# Computed mutational analysis of a helical minibinder against a TetR-like C-terminal domain

Target, the tetracyclin repressor-like C-terminal domain-containing protein of *Mycobacterium pseudoshottsii*: MHHYYGTKQQLFAAAIQIPIDPTVVLEQIVETPVDELGLKLPSVLLPLWDSELGTGLVSTLRALMAGTESNLARSFLQEVVTSEVGSRVDSPTGTGRIRAQFVASQLLGVVMARHIVKIEPFASLPADQVAQAIAPTLQRHLTGELPEEIAS

Starting design, a 77-residue minibinder: SRRVRRIRRRAERIARRGMRRLERLAEEADDDDDDGSALAGLSPESFIAAYYFFLTLAIVILAILDQLRRRREEERS

Computed backbone of the complex, before any changes:
């Protein structure tokens, strides 16, 4: 009973496997040296979000911004963030969480500018060009010096 | 790898917990019969796409945190 239509999650994964396998994304990130993540992250994620699966992403983000669905999706995102901050598994004392948050917020801004606001010519730039342009900034968030107030 | 599987399982738990909450709120919106609710218009495809968006986000965050923690441990040793 469960092996063909047991959960909505499994059915959806079977129907749209081509652009997203979260394990593949995870492996690419884990196997990439930290000094190369500033380029690797947008190089993997921007084409994914530009793909046909990105249509669902854009619809979800529009709903998040439009009102009552924003409470639901915001609560879901906060649960992910809260689980990381209060993580029982990894309680890192360093700056990793805030660095990851700087990177995530920048990538979210890129997605919103390209797919929701559609600022031209930015939205029409090839994803690989955008990735190369923002990579130094993302890398600075990941491995560069942070303002003293945040670093301590 | 073993590290990859552990991170994936943790991300899946986080995403499932969030999606159960989303399902509860969608069911409550249907019971209210509120045409103005954006949740009332949520299709199965959009719901599944939201799950995969959040699962991917959780995986990326956990993987970045894992990599940054490992770099710090190497610098201290």
């Amino acid at each position: 009973m469960h092996h063909y239509y047991g959960t909505k999650q499994q059915l959806f994964a079977a129907a749209i496997q081509i652009p997203i396998d979260p394990t593949v994304v995870l492996e690419q990130i884990v196997e990439t040296p930290v000094d190369e993540l500033g380029l690797k992250l947008p190089s993997v994620l921007l084409p994914l979000w530009d793909s046909e699966l990105g249509t669902g992403l854009v619809s979800t983000l529009r709903a998040l911004m439009a009102g009552t669905e924003s409470n639901l999706a915001r609560s879901f995102l906060q649960e992910v963030v809260t689980s990381e901050v209060g993580s029982r598994v990894d309680s890192p004392t360093g700056t990793g969480r805030i660095r990851a948050q700087f990177v995530a917020s920048q990538l979210l801004g890129v997605v919103m500018a390209r797919h929701i606001v559609k600022i031209e010519p930015f939205a029409s730039l090839p994803a690989d060009q955008v990735a190369q342009a923002i990579a130094p900034t993302l890398q600075r968030h990941l491995t560069g010096e942070l303002p003293e107030e945040i670093a301590s | 790898s073993r590290r990859v599987r552990r991170i994936r399982r943790r991300a899946e738990r986080i995403a499932r917990r969030g999606m159960r909450r989303l399902e509860r709120l969608a069911e409550e919106a249907d019971d209210d019969d509120d045409d103005g609710s954006a949740l009332a218009g949520l299709s199965p495809e959009s719901f599944i796409a939201a799950y995969y968006f959040f699962l991917t986000l959780a995986i990326v965050i956990l993987a970045i945190l894992d990599q940054l923690r490992r770099r710090r441990e190497e610098e201290r040793s």

The target surface considered here is largely helical and greasy. Its helices present F12, P22, V25, L26, I29, V30, L53, L57, L64, L72, F76 and V80, with acidic E69 and E79 among them. Nearby loops add I18, I20, V34, D35 and the S83 to G94 stretch. The binder has two helices joined by a loop: helix 1 is rich in arginine, and helix 2 is mostly hydrophobic. The starting design has no reliably predicted placement on this surface. Structures and binding changes alike are the forecasts of a computational model, not laboratory observations.

Each mutant is compared with the parent sequence, meaning the best design so far.

## 1. G18Y + L65I

The mutant G18Y + L65I alters one residue in each helix, and predicted affinity rises greatly. It becomes the parent sequence. Binder Y18, on helix 1, now lies against the target's L72, S75, F76 and E79, with hydrogen bonds to E79 and to the backbone of S75. Binder I65, on helix 2, rests on the target's R97 and A100. Glycine has no side chain to offer, so the tyrosine probably contributes, but the two mutations are not separated.

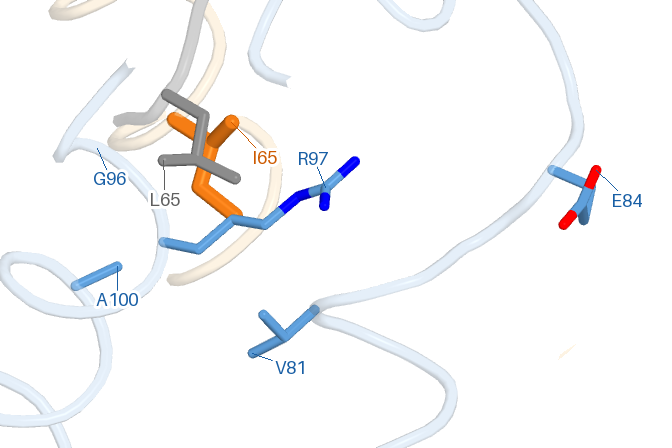
Close-up of L65I, with the old side chain in gray, the new one in orange and target residues V81, E84, G96, R97 and A100 in blue. Each close-up shows one of several predicted models, with close polar atoms joined by dashes; the text follows the consensus of the predictions, so the two can differ.

## 2. Y52F + A58F

The mutant Y52F + A58F places two phenylalanines on helix 2, and the calculation strongly disfavors it. The parent sequence stays. Binder Y52 touches the target's L53; F52 meets I18 and P22 instead. At position 58, alanine contacts F76 and V80, while phenylalanine contacts F76 and E79. Binder I14 also loses F76 and V80 and moves to V85. The larger side chain at 58 may crowd the helices, though the pair leaves each mutation's share unknown.

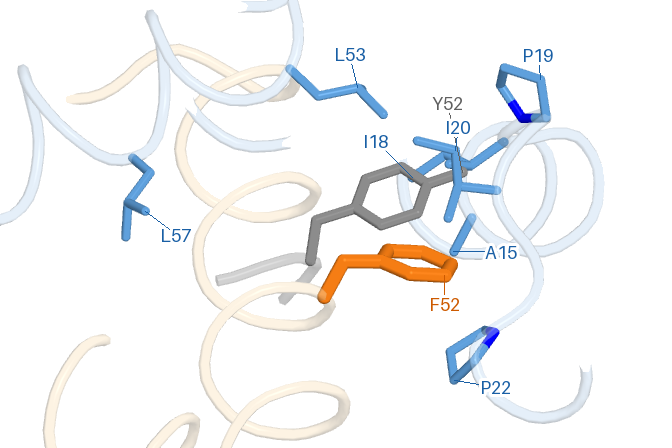
Close-up of Y52F, with target residues A15, I18, P19, I20, P22, L53 and L57.

## 3. I7Q + R17E + D31F

The mutant I7Q + R17E + D31F changes three helix 1 residues and is predicted to be very harmful; the parent sequence is retained. In the parent, binder I7 sits on the target's L26, R17 forms a salt bridge with E79, and D31 has no lasting contact. The mutant has no trustworthy placement, so its new contacts cannot be read. A likely reason is that glutamate at 17 would repel E79 and glutamine at 7 suits a greasy neighbor poorly, but the three effects are not isolated.

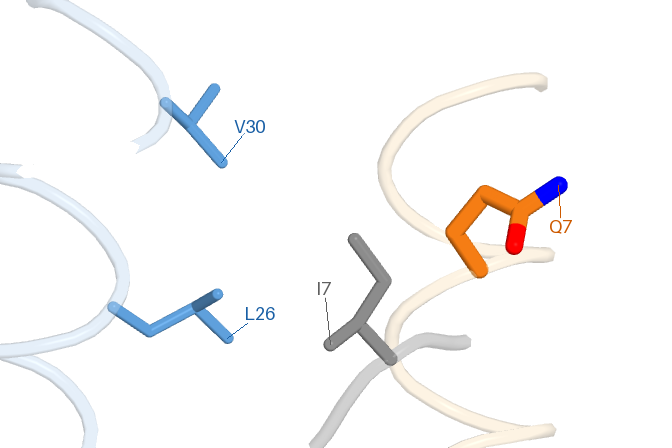
Close-up of I7Q laid onto the earlier design's pose, with target residues L26 and V30.

## 4. R16E

The mutant R16E reverses a charge on helix 1, and predicted affinity is essentially unchanged. The parent sequence stays. Neither arginine nor glutamate at binder position 16 keeps a steady contact with the target. Small gains appear elsewhere, from binder R8 to T23 and from binder I65 to E84, without a matching gain in the prediction. The position probably tolerates either charge because it lies outside the main contacts.

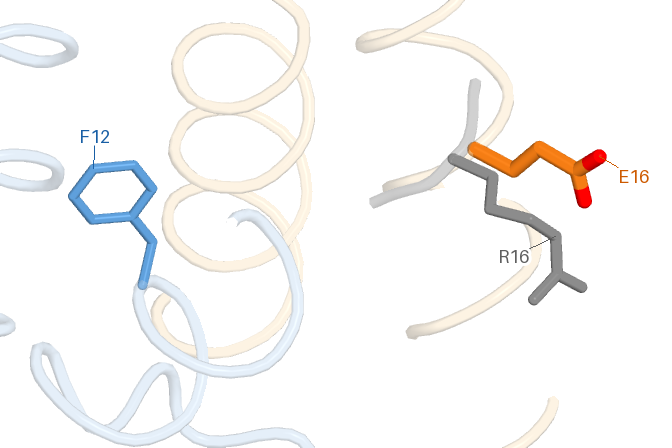
Close-up of R16E, with target residue F12.

## 5. F54W + A63M + R72Y

The mutant F54W + A63M + R72Y enlarges two helix 2 side chains and replaces a third, and predicted affinity falls sharply. The parent sequence is unchanged. Binder W54 keeps the target's L64 and F76 and adds A73. M63 extends the contact with I29 to L26 and V30, and Y72 rests on T93 where R72 only grazed G94. Meanwhile, binder I7 loses L26, and F53 loses T60 and L64. The added bulk may displace neighboring contacts, but no single mutation can be blamed.

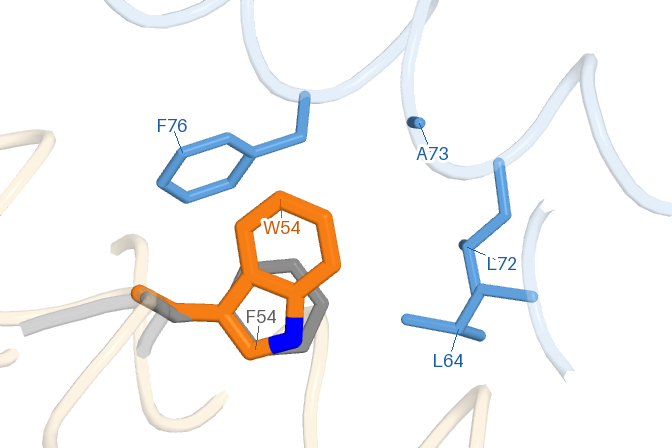
Close-up of F54W, with target residues L64, L72, A73 and F76.

## 6. L22P

The mutant L22P puts a proline within helix 1, and it is strongly disfavored by the calculation. The parent sequence stays. Binder L22 rests on the target's L72, a contact between two hydrophobic side chains. With proline, the model gives no dependable placement for the complex. Proline fits poorly inside a helix, so a disturbed helix 1 is the likely cause.

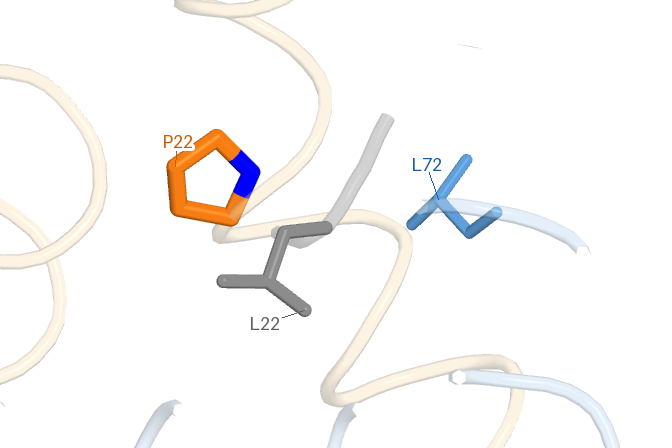
Close-up of L22P, with target residue L72.

## 7. V4I + Y18W + E23Q

The mutant V4I + Y18W + E23Q alters three helix 1 positions, and predicted affinity falls. The parent sequence is kept. Binder I4 retains the target's L26 and V30 and adds E27, while position 23 lacks a steady contact before and after. W18 keeps S75, F76 and the hydrogen bond to E79, but loses L72 and the hydrogen bond to the backbone of S75. That loss may matter, although the mutations come together and contacts also shift elsewhere.

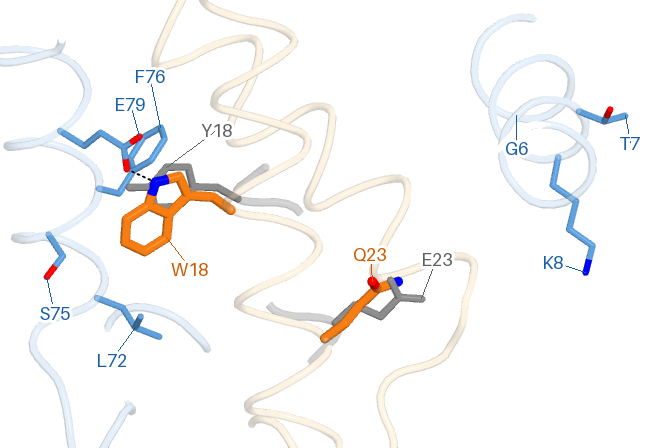
Close-up of Y18W and E23Q, with target residues G6, T7, K8, L72, S75, F76 and E79.

## 8. L25P

The mutant L25P places a proline further along helix 1 and is predicted to be harmful. The parent sequence remains. Binder L25 lies on the target's L72, whereas P25 has no steady contact. Other helix 1 residues suffer too: Y18 loses its hydrogen bond to E79, and R21 loses L72. These losses fit a local disturbance of the helix by proline.

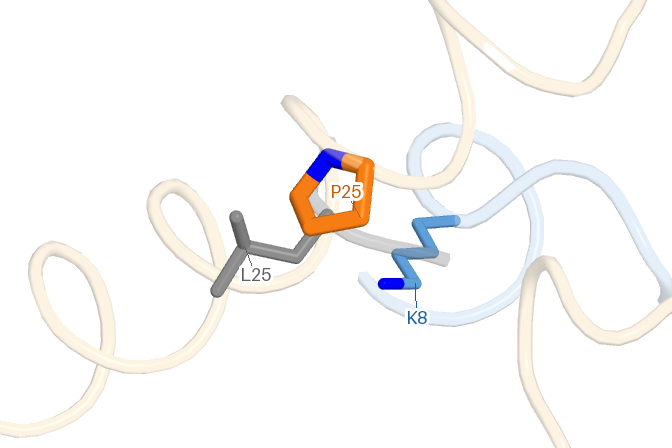
Close-up of L25P, the old binder laid onto the new pose, with target residue K8.

## 9. R8N + I65V

The mutant R8N + I65V shortens one side chain on each helix, and predicted affinity drops a great deal. The parent sequence stays. Binder position 8 makes only marginal contact with the target's T23 and L26, as arginine or as asparagine. At position 65, isoleucine meets R97 and A100, while the smaller valine meets E84 instead. Binder F53 also loses T60 and L64. The lost contacts at 65 may contribute, but R8N also removes a positive charge, and the two are not separated.

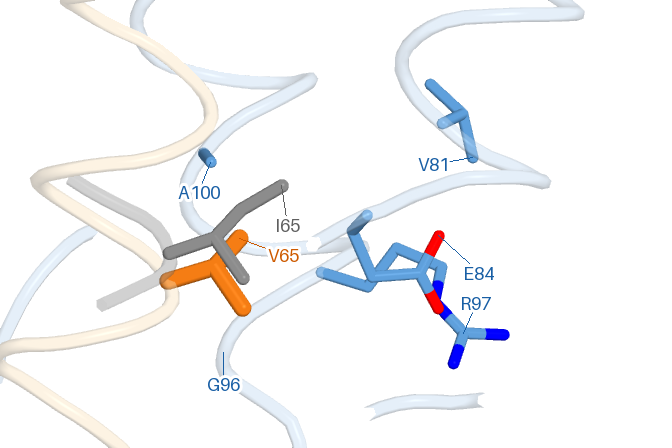
Close-up of I65V, with target residues V81, E84, G96, R97 and A100.

## 10. R21E

The mutant R21E reverses a charge on helix 1, and the prediction turns much worse. The parent sequence is retained. Both arginine and glutamate at binder position 21 rest on the target's L72, so the listed contacts do not explain the result. Charge is the plain difference: with acidic E69 and E79 in the same region of the target, a negative side chain is probably less welcome.

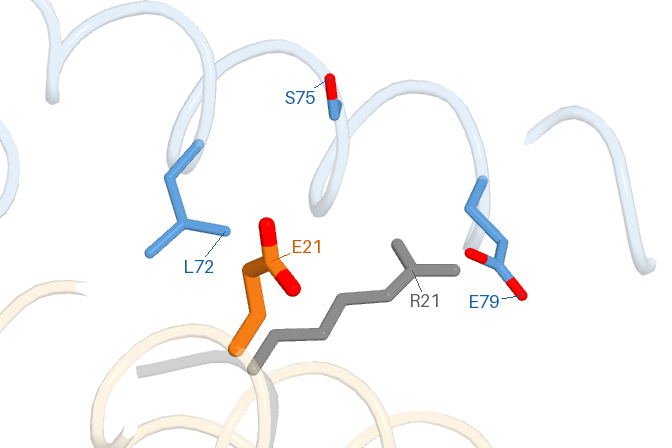
Close-up of R21E, with target residues L72, S75 and E79.

## 11. T56I

The mutant T56I exchanges a small polar side chain on helix 2 for a larger hydrophobic one, and it is favored by the calculation. It becomes the parent sequence. Binder T56 only skims the target's L45 and L48; I56 settles firmly on L48. A greasy side chain likely suits these leucines better than threonine's hydroxyl, and here the mutation stands alone.

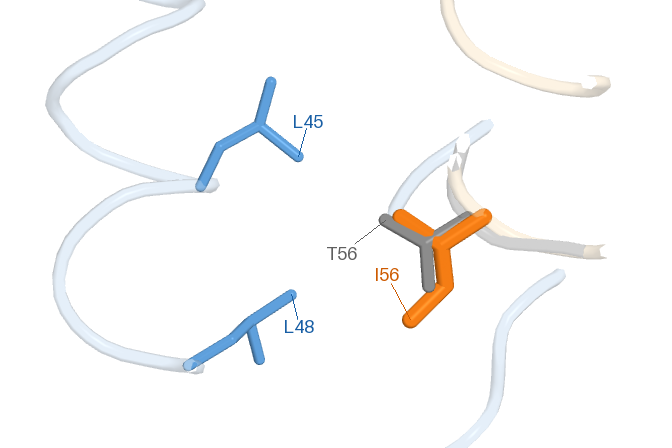
Close-up of T56I, with target residues L45 and L48.

## 12. I64T + Q67L + R71G

The mutant I64T + Q67L + R71G changes three positions along helix 2, and predicted affinity falls. The parent sequence stays. Binder I64 rests on the target's L41 and A100, while T64 makes only slight contacts. Q67 hydrogen-bonds to the backbone of I29, V30 and T32; L67 keeps the hydrophobic contact with I29, V30 and L37 but cannot hydrogen-bond through its side chain. R71 contacts V34 and pairs with D35, and G71 does neither. Each loss could plausibly hurt, yet their shares are unknown.

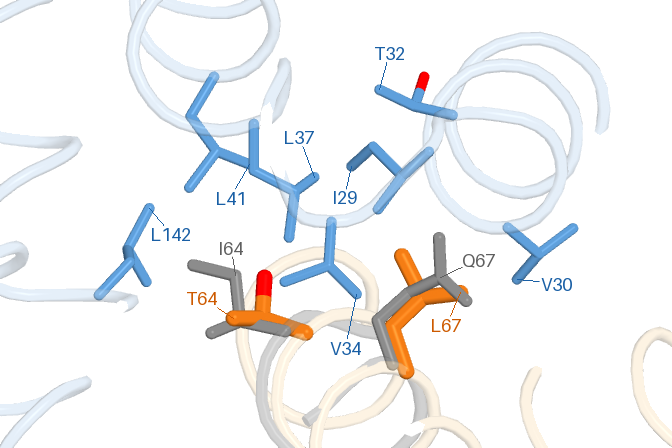
Close-up of Q67L and I64T, with target residues I29, V30, T32, V34, L37, L41 and L142.

## 13. R10K + A50G + R69E

The mutant R10K + A50G + R69E is predicted to be roughly neutral, and the parent sequence does not change. On helix 1, binder K10 keeps the target's S83 and adds a hydrogen bond to the backbone of E84. On helix 2, G50 has a weaker hold on T60 than A50. E69 grazes G94 and G96, where R69 grazed E84, V85 and V89. K10 preserves the positive charge, which may help it fit in; offsetting effects among the three cannot be excluded.

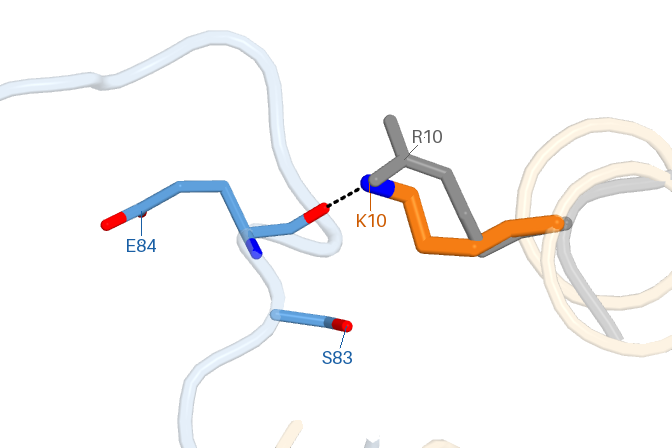
Close-up of R10K, with target residues S83 and E84.

## 14. R10K + S46D + F53L

The mutant R10K + S46D + F53L combines one helix 1 mutation with two on helix 2, and predicted affinity rises. It becomes the parent sequence. Binder K10 keeps the target's S83. The backbone of D46 hydrogen-bonds to T60, which S46 only brushed. L53 retains W49, L57 and T60 but gives up L61 and L64, so its own contacts do not explain the gain. Elsewhere, Y52 gains a hydrogen bond to the backbone of I20, and I56 reaches P22. The credit belongs to the combination.

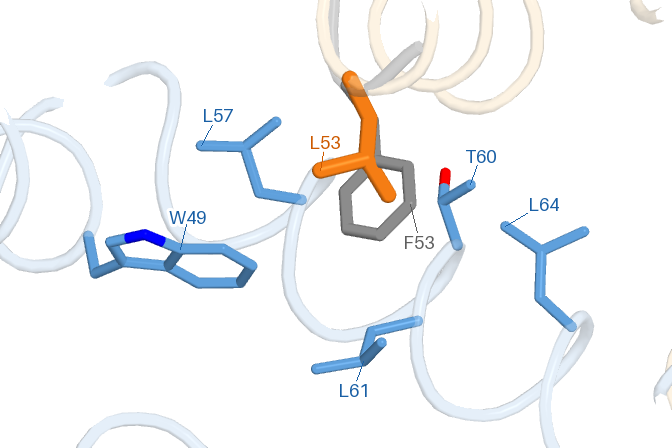
Close-up of F53L, with target residues W49, L57, T60, L61 and L64.

## 15. L53F + L55M

The mutant L53F + L55M modifies two hydrophobic positions on helix 2 and leaves predicted affinity about level. The parent sequence stays. Binder F53 regains the target's L61 and L64 alongside W49, L57 and T60, while M55 stays on P22 as L55 did. Y18 loses E79, and Y52 loses I18. All four side chains are hydrophobic, which may be why the pair is tolerated, though opposing effects could be hidden.

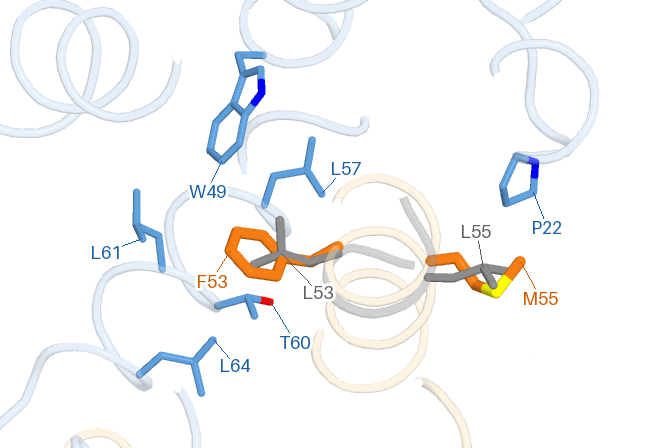
Close-up of L53F and L55M, with target residues P22, W49, L57, T60, L61 and L64.

## 16. L53A

The mutant L53A trims a helix 2 side chain, and it is predicted to be harmful. The parent sequence is kept. Binder L53 fills against the target's W49, L57 and T60; A53 loses W49 and only lightly meets the other two. Y52 also loses its hydrogen bond to the backbone of I20, and I56 loses V25. Alanine is probably too small to cover this hydrophobic patch.

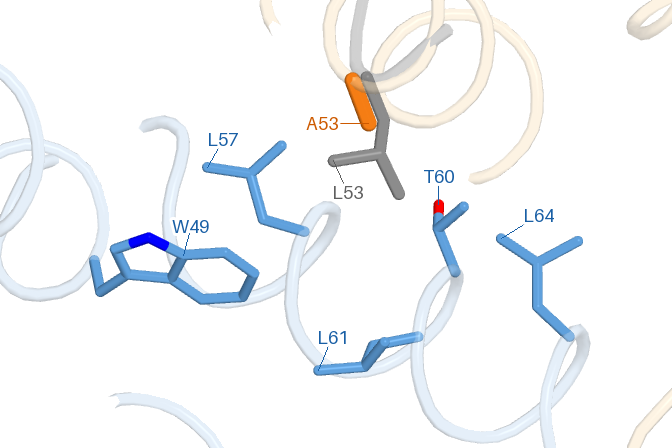
Close-up of L53A, with target residues W49, L57, T60, L61 and L64.

## 17. E27D + I48V

The mutant E27D + I48V makes two conservative changes, one per helix, and is predicted to be harmless without being helpful. The parent sequence stays. Binder position 27 has no steady contact as either acid. At 48, isoleucine lies on the target's F12 and valine on Y5, so one aromatic neighbor replaces another. The similar chemistry on both sides of each exchange likely explains the small effect.

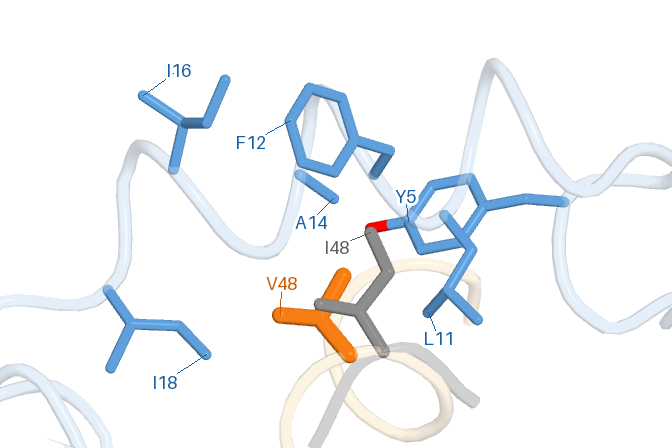
Close-up of I48V, with target residues Y5, L11, F12, A14, I16 and I18.

## 18. A50G

The mutant A50G removes a methyl group from helix 2, and predicted affinity barely moves. The parent sequence is unchanged. Binder A50 touches the target's T60, and G50 holds it more loosely. Y52 loses L53 and its hydrogen bond to the backbone of I20, while M19 gains Y5. The contacts alone would suggest a loss, so they do not explain the level result.

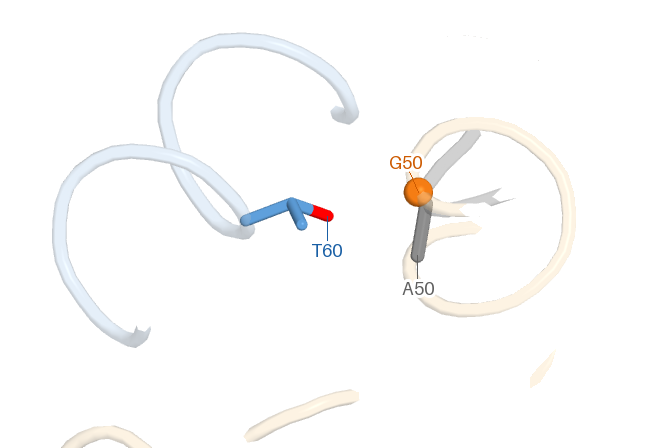
Close-up of A50G, with target residue T60.

## 19. R6Q + I7F + L25E

The mutant R6Q + I7F + L25E alters three helix 1 positions, and the calculation disfavors it heavily. The parent sequence remains. Binder R6 contacts the target's G86, I7 lies on L26 and V85, and L25 rests on L72. The mutant has no reliable placement, so replacement contacts cannot be described. A charged glutamate facing L72 is a likely problem, but the three mutations are not separated.

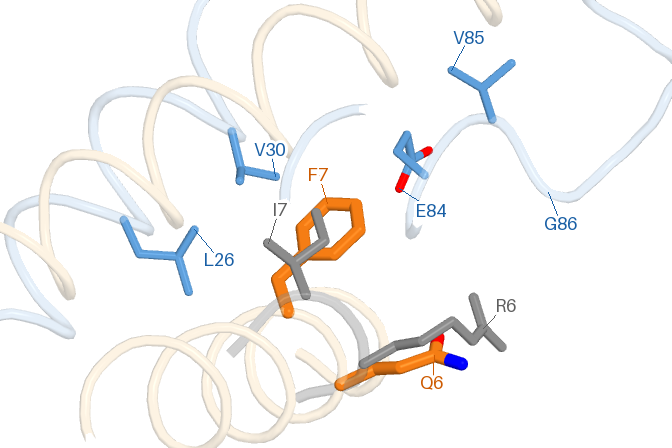
Close-up of I7F and R6Q, with target residues L26, V30, E84, V85 and G86.

## The overall best design

The best predicted design is the mutant from section 14. It carries G18Y, L65I, T56I, R10K, S46D and F53L relative to the start, and it has a confidently predicted interface.

Final design: SRRVRRIRRKAERIARRYMRRLERLAEEADDDDDDGSALAGLSPEDFIAAYYLFLILAIVILAIIDQLRRRREEERS

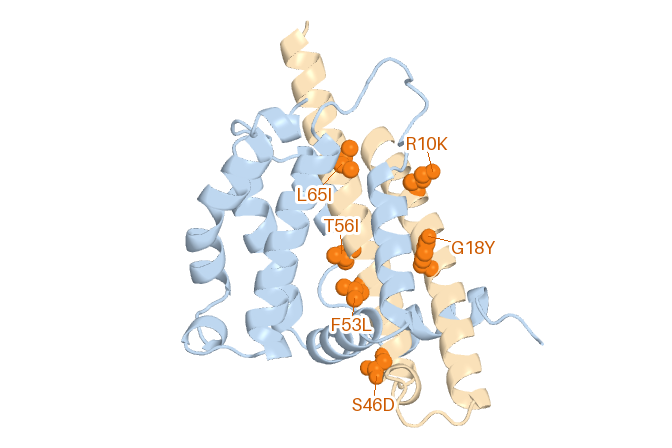
The whole final complex, with the target in pale blue, the binder in pale orange and the side chains that differ from the start as orange spheres.

## What this target wants from a binder

The predictions favor a helix 1 that stays intact and offers both grease and positive charge. Binder L22 and L25 should remain hydrophobic against the target's L72; proline is disfavored at each when tested alone. R21 should stay positive, since glutamate there is strongly disfavored. Y18 combines an aromatic ring with hydrogen bonds to E79 and the backbone of S75, and tryptophan appears less suitable, though it was tested only in company. The same caution applies to keeping I7 hydrophobic and R17 positive opposite E79.

On helix 2, the predictions favor hydrophobic side chains of the right size. Isoleucine at 56 is supported on its own. Position 53 needs more than alanine; leucine and phenylalanine both appear workable. Isoleucine at 65 looks preferable to valine, and Y52, A58, F54 and A63 are best left alone, but these readings come from combined mutations. So does the case for I64, for Q67 as a hydrogen-bonding residue, and for R71 as a partner to D35.

Some positions leave room for other needs. Position 16 accepts either charge, and position 50 accepts glycine. Lysine at 10 is compatible with good predictions, but its own effect, like that of D46, is not isolated. The main things to avoid are prolines within helix 1, negative charge near the target's acidic residues, and side chains too small or too bulky for the hydrophobic surface.